# Designing a nanobody against bacterial cytidine deaminase

The target, bacterial cytidine deaminase: MTDADLYAEALSAAEGAYAPYSNYRVGAVVVAEDGRRFTGANVENAAYPSTLCAEAVAIGSAVAAGARVIDTVAVACLDDDSCMPCGNCRQMMVEFEVKRVVAGAGPGAVRSIPFEEVLPDSFGPDHL

The starting nanobody, numbered sequentially along the chain: EVQLVESGGGLVQAGGSLRLSCVASGIDIDNKVIAWYRQPPGNERDWVATIYRDLLLYADSVKGRFTVSRDNAKNTLYLQMNSLEPEDTATYYCWDYRNRIWGQGTLVTVSS

In silico complex, binder last:
């Protein structure tokens, strides 16, 4: 399984997004530490703070299935080839010890980013 | 009902070329994420390439040798395979990520 394959699956998950307000469709694939894969797409709300990001949906599915450590989060946008997780989703990734993020790197390119580079010096459970 | 049908496989000498077709029905491939996978004998399916509109992604092992294209009027996805090597021997499948549908596969055998 390659990073480009994960990115393609995340891209396909974005087809299921509910994004009538922004028209910005995002998909995500979560690979749990045990290798199980879970997908998500953003679910917008007219009350914007109630919007669910794709990564949150995918992480939620993984956690509901018993996952506690997530190896990889892939994120893809149907409408932009270089989108990255929002800050709230990056904080959720800290909670579940996400190791790396796979994202687009321009036309036809995919990159893997160690999570430490995505949210350096993060606040996590170890600070409580 | 979504259905994908691959064709164009066969026996070819190393260095040769083949073009595979994947005819879709029940979906419109114009705005769908569709992929080619391959399964070498006795092995797992390996990702080959993905297409969405103008976005093309290729596995490193096939970059520069394989090209994905589509003909929306025929609802058909193509895989042009050039400079074939014996390790390209596999059953080739197209895959619809959203509906999780495989085609039946088409066998490509590359002789040395």
């Amino acid at each position: 399984m390659t990073d480009a394959d994960l990115y393609a699956e995340a891209l396909s998950a974005a087809e299921g997004a509910y994004a009538p307000y922004s028209n910005y469709r995002v998909g995500a694939v979560v690979v749990a530490e045990d290798g199980r894969r879970f997908t998500g797409a953003n679910v917008e709300n007219a009350a914007y703070p109630s919007t669910l990001c794709a990564e949150a949906v995918a992480i939620g599915s993984a956690v509901a299935a018993g996952a506690r450590v997530i190896d990889t989060v892939a994120v893809a946008c149907l409408d932009d080839d270089s989108c990255m997780p929002c800050g709230n989703c990056r904080q959720m990734m800290v909670e579940f010890e996400v190791k790396r993020v796979v994202a687009g790197a321009g036309p036809g390119a995919v990159r893997s980013i160690p999570f430490e580079e995505v949210l350096p010096d993060s606040f996590g459970p170890d600070h409580l | 009902e979504v259905q994908l049908v691959e064709s164009g496989g066969g026996l070819v000498q190393a260095g040769g070329s083949l073009r595979l077709s994947c005819v879709a029905s029940g979906i419109d491939i114009d705005n769908k994420v569709i992929a080619w996978y391959r399964q070498p004998p006795g092995n797992e399916r390996d990702w080959v390439a993905t297409i969405y509109r103008d976005l093309l992604l290729y596995a490193d092992s096939v970059k520069g040798r394989f090209t994905v294209s589509r003909d929306n009027a025929k609802n058909t996805l193509y895989l042009q395979m050039n400079s074939l090597e014996p390790e390209d021997t596999a059953t080739y499948y197209c895959w619809d990520y959203r509906n999780r549908i495989w085609g039946q596969g088409t066998l490509v055998t590359v002789s040395s």

All structures and binding effects here are computed predictions, and none were measured.

Step 1. Problem: Binder Tyr97, in CDR3, hydrogen-bonds to target Asp5 and rests against Ala8, Glu9 and Ser12. What does Tyr97Pro do? Solution: It is predicted to stabilize the complex, and the variant becomes the template, the best design so far and the base for further mutations. Pro97 keeps only the Ser12 contact. Binder Tyr37 also loses target Asp5, but binder Trp47 reaches target Ala8 and binder Tyr52 gains a hydrogen bond to target Arg25. The small, rigid proline may let the nanobody settle differently against the target's helix.

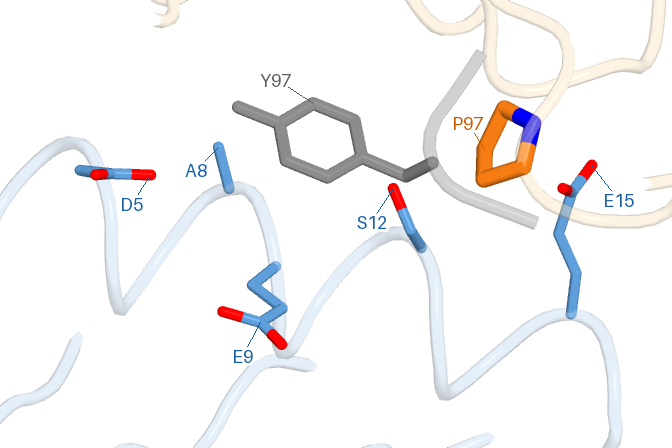
Tyr97Pro near target Asp5, Ala8, Glu9 and Ser12, with the old side chain gray, the new one orange and target residues blue. Dashes in these pictures mark polar contacts in a single prediction; the discussion ignores those that don't recur across predictions.

Step 2. Problem: Binder Asn31 (CDR1) grazes target Glu15, while in CDR2 Leu56 grazes target Gly108 and Leu57 lies against Tyr7, Ala8 and Gly108. How do Asn31Lys, Leu56Arg and Leu57Asp fare together? Solution: Computed binding goes down sharply, with no reliable pose. Burying aspartate against a largely nonpolar patch could be costly, though the mutations cannot be separated.

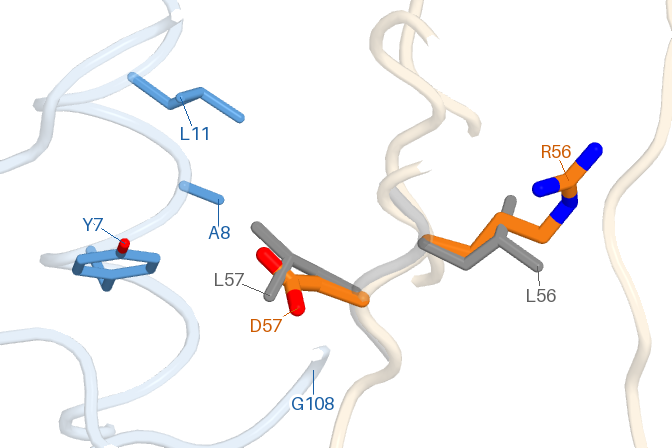
Leu57Asp and Leu56Arg overlaid on the template's pose, with target Tyr7, Ala8 and Gly108.

Step 3. Problem: Binder Thr50, in CDR2, only brushes Ala8 and Leu11 on the target's helix. What follows from Thr50Tyr? Solution: The variant ranks far worse and cannot be placed confidently. There is probably too little room here for an aromatic ring.

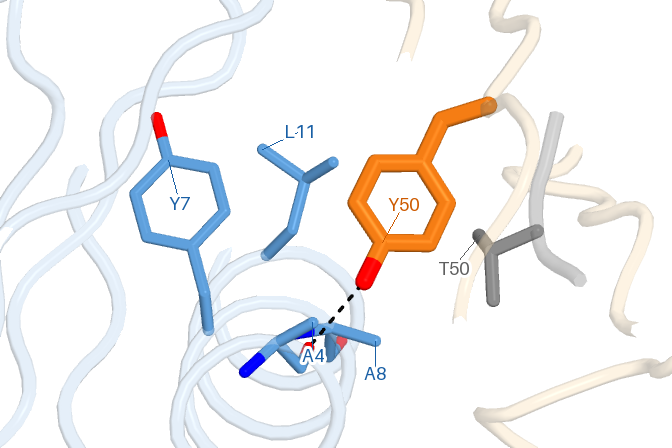
Thr50Tyr with target Ala4, Tyr7, Ala8 and Leu11.

Step 4. Problem: Binder Tyr52, in CDR2, hydrogen-bonds to Arg25 and leans on Leu78, both in target loops. What is the effect of Tyr52Ile? Solution: The predicted effect is strongly negative, and the pose becomes uncertain. Isoleucine lacks the hydroxyl, and its branched shape may fit poorly where the flat ring lay.

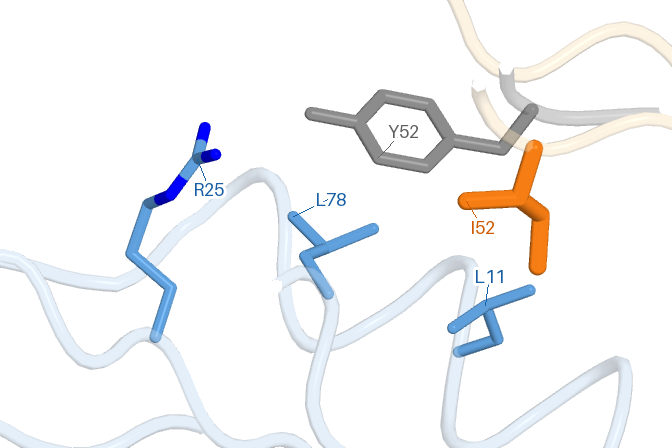
Tyr52Ile overlaid on the template's pose, with target Leu11, Arg25 and Leu78.

Step 5. Problem: Binder Val33, in CDR1, touches target Ser12 and Glu15 and makes a backbone hydrogen bond to Glu15. Binder Leu57 meets target Tyr7, Ala8 and Gly108. What about Val33Asn with Leu57Phe? Solution: The pair is predicted to destabilize the complex greatly, leaving no dependable pose. Either the polar asparagine or the bulky phenylalanine might disrupt close packing.

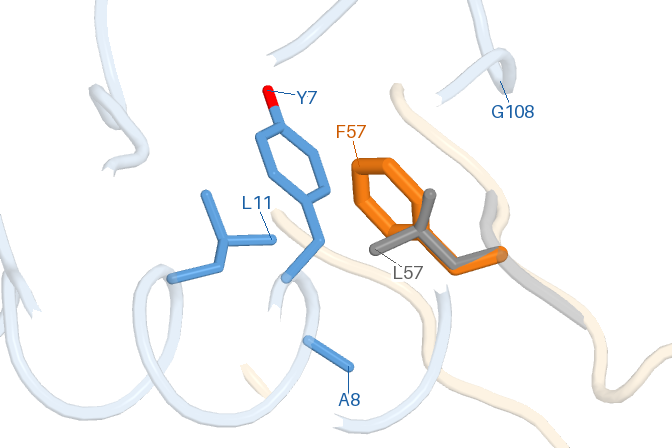
Leu57Phe overlaid on the template's pose, with target Tyr7, Ala8, Leu11 and Gly108.

Step 6. Problem: With binder Leu57 still against target Tyr7, Ala8 and Gly108, what does Leu57Met do alone? Solution: It is predicted to boost binding and joins the template. Met57 sits on target Ala4 and Tyr7. Binder Arg98 gains a hydrogen bond to the backbone of target Glu15, while binder Val33 leaves target Ser12. Methionine is nonpolar but unbranched and flexible, so it may follow the helix surface more easily.

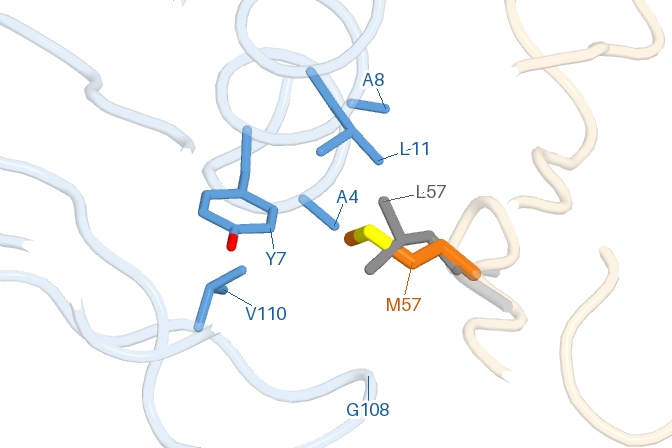
Leu57Met with target Ala4, Tyr7, Ala8 and Gly108.

Step 7. Problem: Binder Tyr52 now hydrogen-bonds to the backbone of target Leu78 as well as to Arg25. How does Tyr52Ile fare in this template? Solution: Again it ranks far worse, without a credible pose. Isoleucine's side chain can make neither bond, which likely contributes.

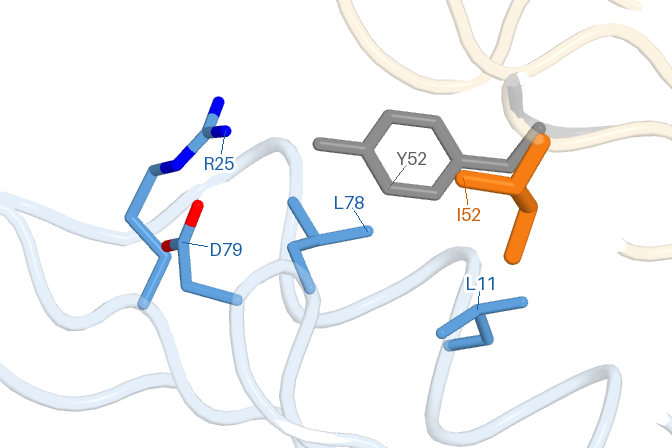
Tyr52Ile overlaid on the template's pose, with target Arg25, Leu78 and Asp79.

Step 8. Problem: Binder Val33 touches target Glu15 and bonds to it through the backbone, and binder Met57 covers target Ala4 and Tyr7. What comes of Val33Leu plus Met57Ile? Solution: Computed binding goes down. Leu33 adds target Leu11 but loses the hydrogen bond, and Ile57 keeps only Tyr7. Either loss could matter, and the extra nonpolar contact apparently does not compensate.

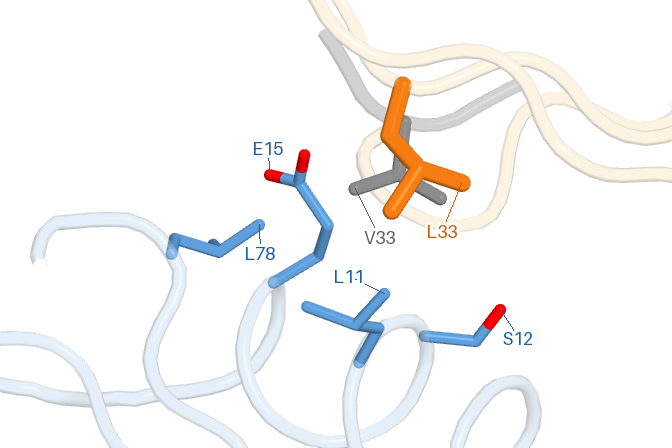
Val33Leu with target Leu11, Ser12 and Glu15.

Step 9. Problem: Binder Val33 sits against the acidic target Glu15. What happens with Val33Arg? Solution: Binding is predicted to diminish severely, and no trustworthy pose emerges. Opposite charges attract, but arginine is probably too large for a site this close to the helix.

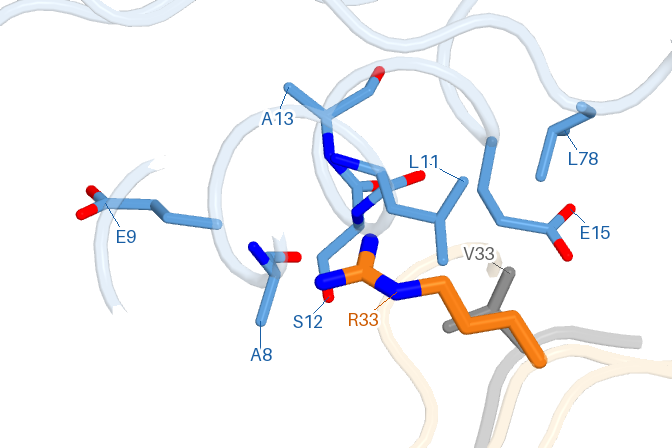
Val33Arg overlaid on the template's pose, with target Leu11, Ser12 and Glu15.

Step 10. Problem: Binder Arg98, in CDR3, lies along target Glu15 and hydrogen-bonds to its backbone. What does Arg98Lys change? Solution: The predicted effect is neutral, so the template keeps arginine. Lys98 makes the same contacts, suggesting that either long, positive side chain can serve.

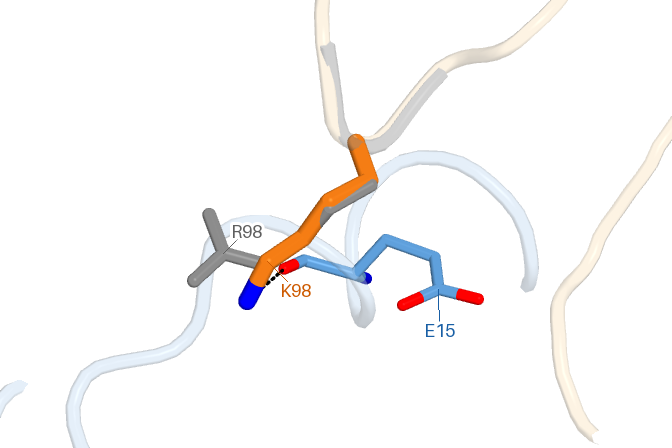
Arg98Lys beside target Glu15.

Step 11. Problem: Binder Ile34 has no lasting target contact, Met57 touches target Ala4 and Tyr7, and Pro97 touches target Ser12. How do Ile34Met, Met57Leu and Pro97Tyr rank together? Solution: They rank worse. Met34 stays off the target, and Leu57 reaches only target Gly108. Tyr97 recovers its original contacts, including target Asp5, but the bond from binder Tyr52 to target Arg25 disappears. This mirrors step 1 and hints that the loop contact is worth more than those regained on the helix.

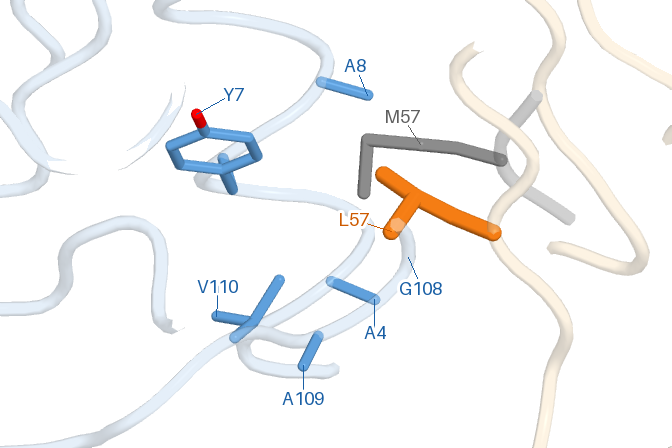
Met57Leu with target Ala4, Tyr7, Ala8 and Gly108.

Step 12. Problem: Binder Tyr52 bonds to target Arg25 and Leu78, Leu56 skims target Gly108, and Met57 rests on target Ala4 and Tyr7. What do Tyr52His, Leu56Ile and Met57Ser do? Solution: The predicted effect is strongly negative, with the pose unresolved. Histidine may fall short of tyrosine's partners and serine offers little nonpolar surface, but no single cause is isolated.

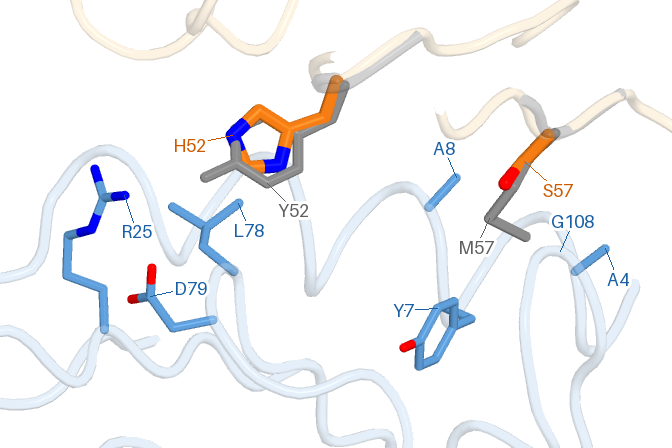
Met57Ser and Tyr52His overlaid on the template's pose, with target Ala4, Tyr7, Arg25 and Leu78.

Step 13. Problem: Binder Tyr52 and Leu56 have those same contacts, and Arg98 holds target Glu15. What results from Tyr52His, Leu56Glu and Arg98Thr? Solution: The set is predicted to destabilize the complex greatly and gives no convincing pose. Histidine is again a suspect, as is removing a positive charge beside the target's glutamate.

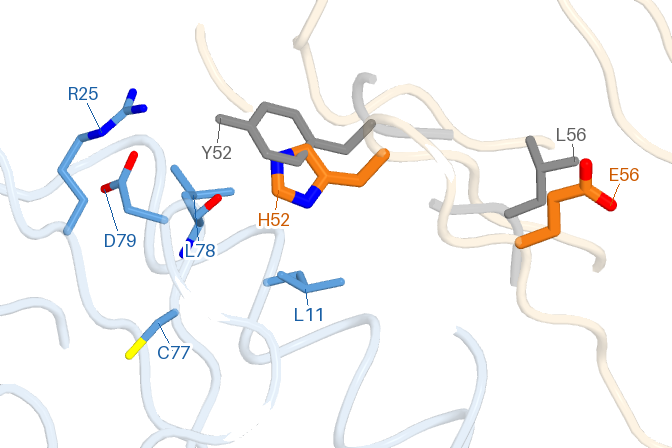
Tyr52His and Leu56Glu, with target Arg25, Leu78 and Asp79.

Step 14. Problem: Binder Lys32 (CDR1) lightly touches target Glu15. Binder Arg53 (CDR2) forms a salt bridge with target Asp79 but lies near the like-charged target Arg25. What do Lys32Arg and Arg53Lys bring? Solution: Computed binding goes up, and both enter the template. Arg32 remains peripheral, and Lys53 has no persistent contact in this model. Binder Arg98 trades its hydrogen bond for a salt bridge with target Glu15, though it also nears target Arg25. That bridge, or less repulsion at position 53, may explain the gain.

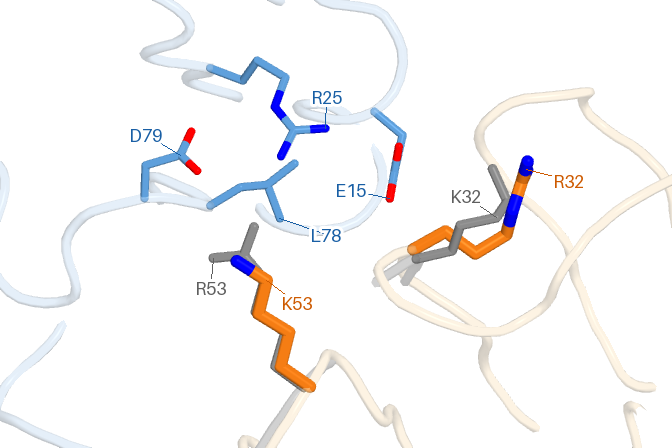
Arg53Lys and Lys32Arg, with target Glu15, Arg25, Leu78 and Asp79.

Step 15. Problem: Binder Ile34 (CDR1) and Tyr58 (CDR2) make no regular target contact, and Leu56 just reaches target Gly108. How do Ile34Met, Leu56Arg and Tyr58Ala fare? Solution: The variant ranks better and becomes the template. None of the new residues steadily touches the target, so direct contacts do not explain the result. Binder Tyr52 now leans on target Asp79, and binder Leu55 leaves target Leu11, perhaps reflecting a small shift in CDR2.

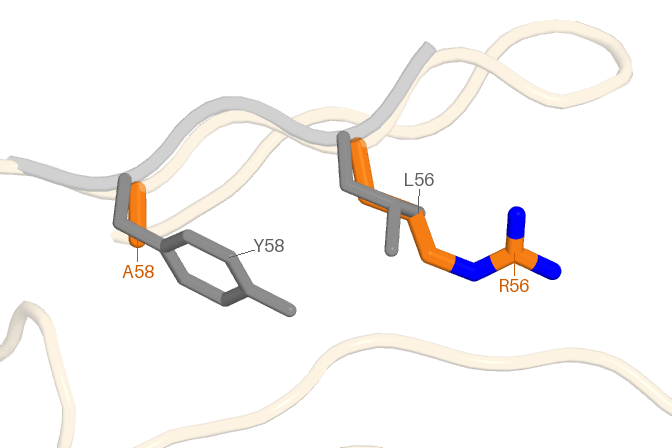
Leu56Arg and Tyr58Ala, with no target residue close enough to draw.

Step 16. Problem: In this template, binder Tyr52 hydrogen-bonds to target Arg25 and Asp79 and touches Leu78. Binder Met57 meets target Tyr7, and Pro97 meets target Ser12 and Glu15. What follows from Tyr52Phe, Met57Leu and Pro97Val? Solution: They are predicted to diminish binding greatly. Phe52 lies on target Leu11 and Leu78 without either hydrogen bond, and a salt bridge that binder Lys53 makes to target Asp79 in the template is lost. Leu57 adds target Ala4 and Ala8, while Val97 keeps proline's contacts. Added nonpolar packing seems a poor exchange for the polar links.

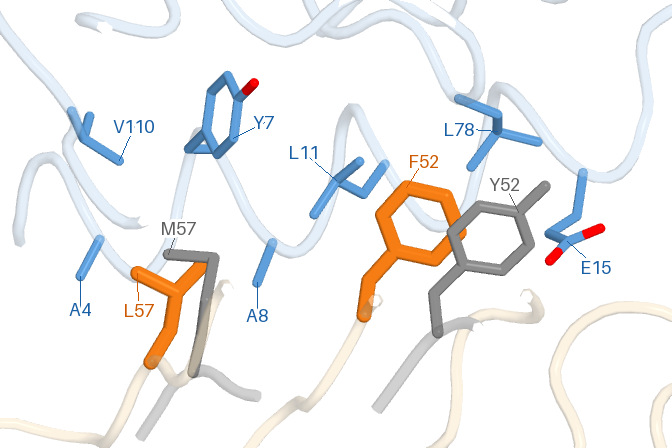
Met57Leu and Tyr52Phe, with target Ala4, Tyr7, Ala8, Leu11 and Leu78.

Step 17. Problem: Binder Tyr52 engages target Arg25, Leu78 and Asp79. What does Tyr52Gly do? Solution: Computed binding goes down. Gly52 makes no steady contact and the bridge from binder Lys53 to target Asp79 breaks, although binder Leu55 and Met57 gain target Leu11 and Ala4, respectively. The drop is smaller than with isoleucine in earlier templates, so an ill-fitting side chain may cost more than a gap.

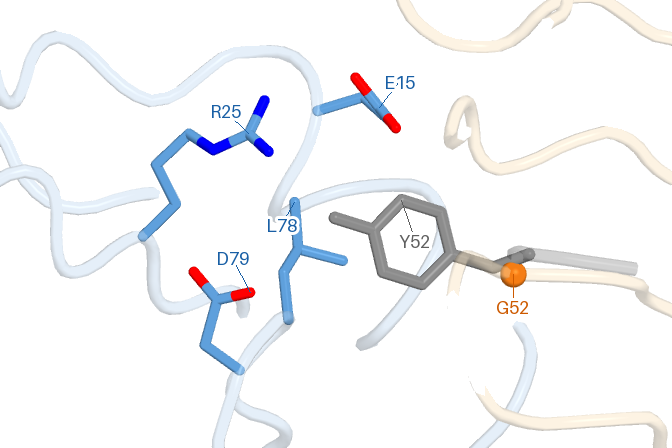
Tyr52Gly with target Arg25, Leu78 and Asp79.

Step 18. Problem: Binder Lys53 pairs with target Asp79, Met57 touches target Tyr7, and Pro97 touches target Ser12 and Glu15. What happens with Lys53Arg, Met57Leu and Pro97Tyr? Solution: The variant ranks far worse. Leu57 keeps target Tyr7, and Tyr97 rests on target Ala8 and Ser12. Arg53 sits near the positive target Arg25 without a salt bridge, and binder Tyr52 also loses target Asp79. A weaker hold on that loop is a plausible cause.

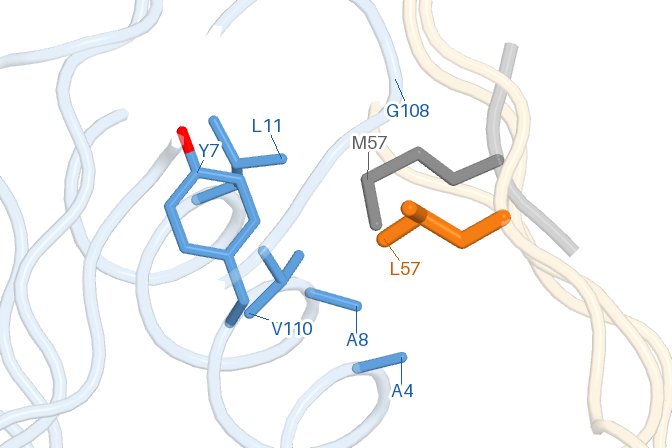
Met57Leu with target Ala4, Tyr7, Ala8 and Leu11.

Step 19. Problem: Binder Thr50 brushes target Ala8, Tyr52 engages target Arg25, Leu78 and Asp79, and Lys53 pairs with Asp79. What do Thr50Ala, Tyr52Met and Lys53Arg do? Solution: The predicted effect is strongly negative, and no pose is well supported. Methionine cannot reproduce tyrosine's hydrogen bonds, though the other mutations may contribute.

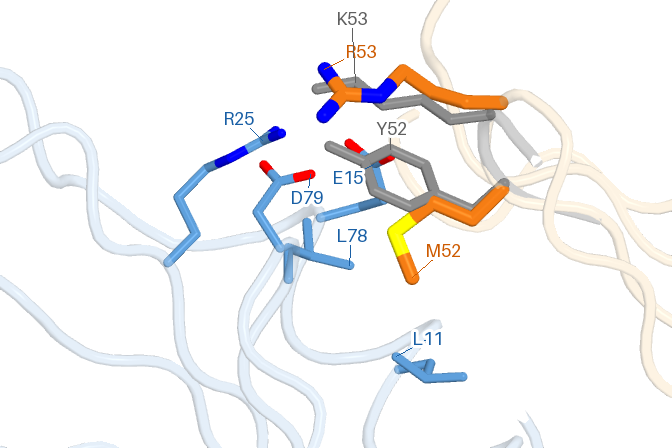
Tyr52Met and Lys53Arg overlaid on the template's pose, with target Arg25, Leu78 and Asp79.

The best design is the template from step 15, carrying Lys32Arg, Ile34Met, Arg53Lys, Leu56Arg, Leu57Met, Tyr58Ala and Tyr97Pro. It ranks far better than the start, and its interface is predicted with confidence.

Its sequence: EVQLVESGGGLVQAGGSLRLSCVASGIDIDNRVMAWYRQPPGNERDWVATIYKDLRMAADSVKGRFTVSRDNAKNTLYLQMNSLEPEDTATYYCWDPRNRIWGQGTLVTVSS

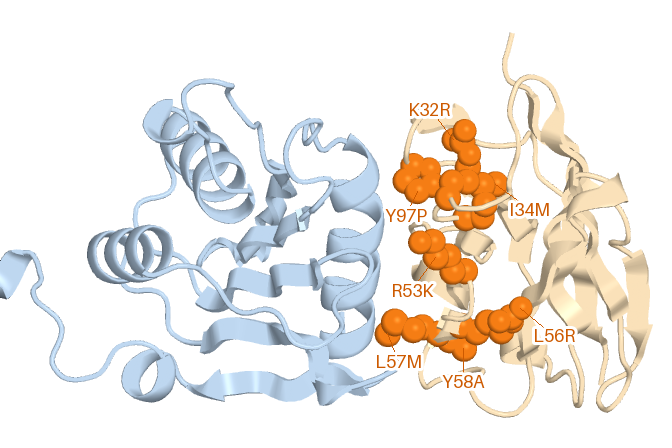
The final complex, with the target pale blue, the binder pale orange and the side chains that differ from the start as orange spheres.

The predictions favor a binder that fits closely along the target's helix from Ala4 to Glu15 while making polar links to its nearby loops. At the loops they favor binder Tyr52, whose ring lies on target Leu78 and which hydrogen-bonds to Arg25 and Asp79. Every variant that replaces it ranks worse. Binder Lys53 adds a salt bridge to target Asp79, although its benefit is never tested alone.

Along the helix, the predictions favor flexible, nonpolar binder Met57 on target Tyr7, compact binder Pro97 by target Ser12, and small binder Val33 by target Glu15, with a long, positive side chain at binder position 98. The framework's Trp47, never mutated, covers target Ala4, Asp5 and Ala8. The things to avoid are bulk at binder positions 33 and 50, probably short polar side chains at 57, and extra helix contacts that come at the expense of the links to target Arg25 and Asp79.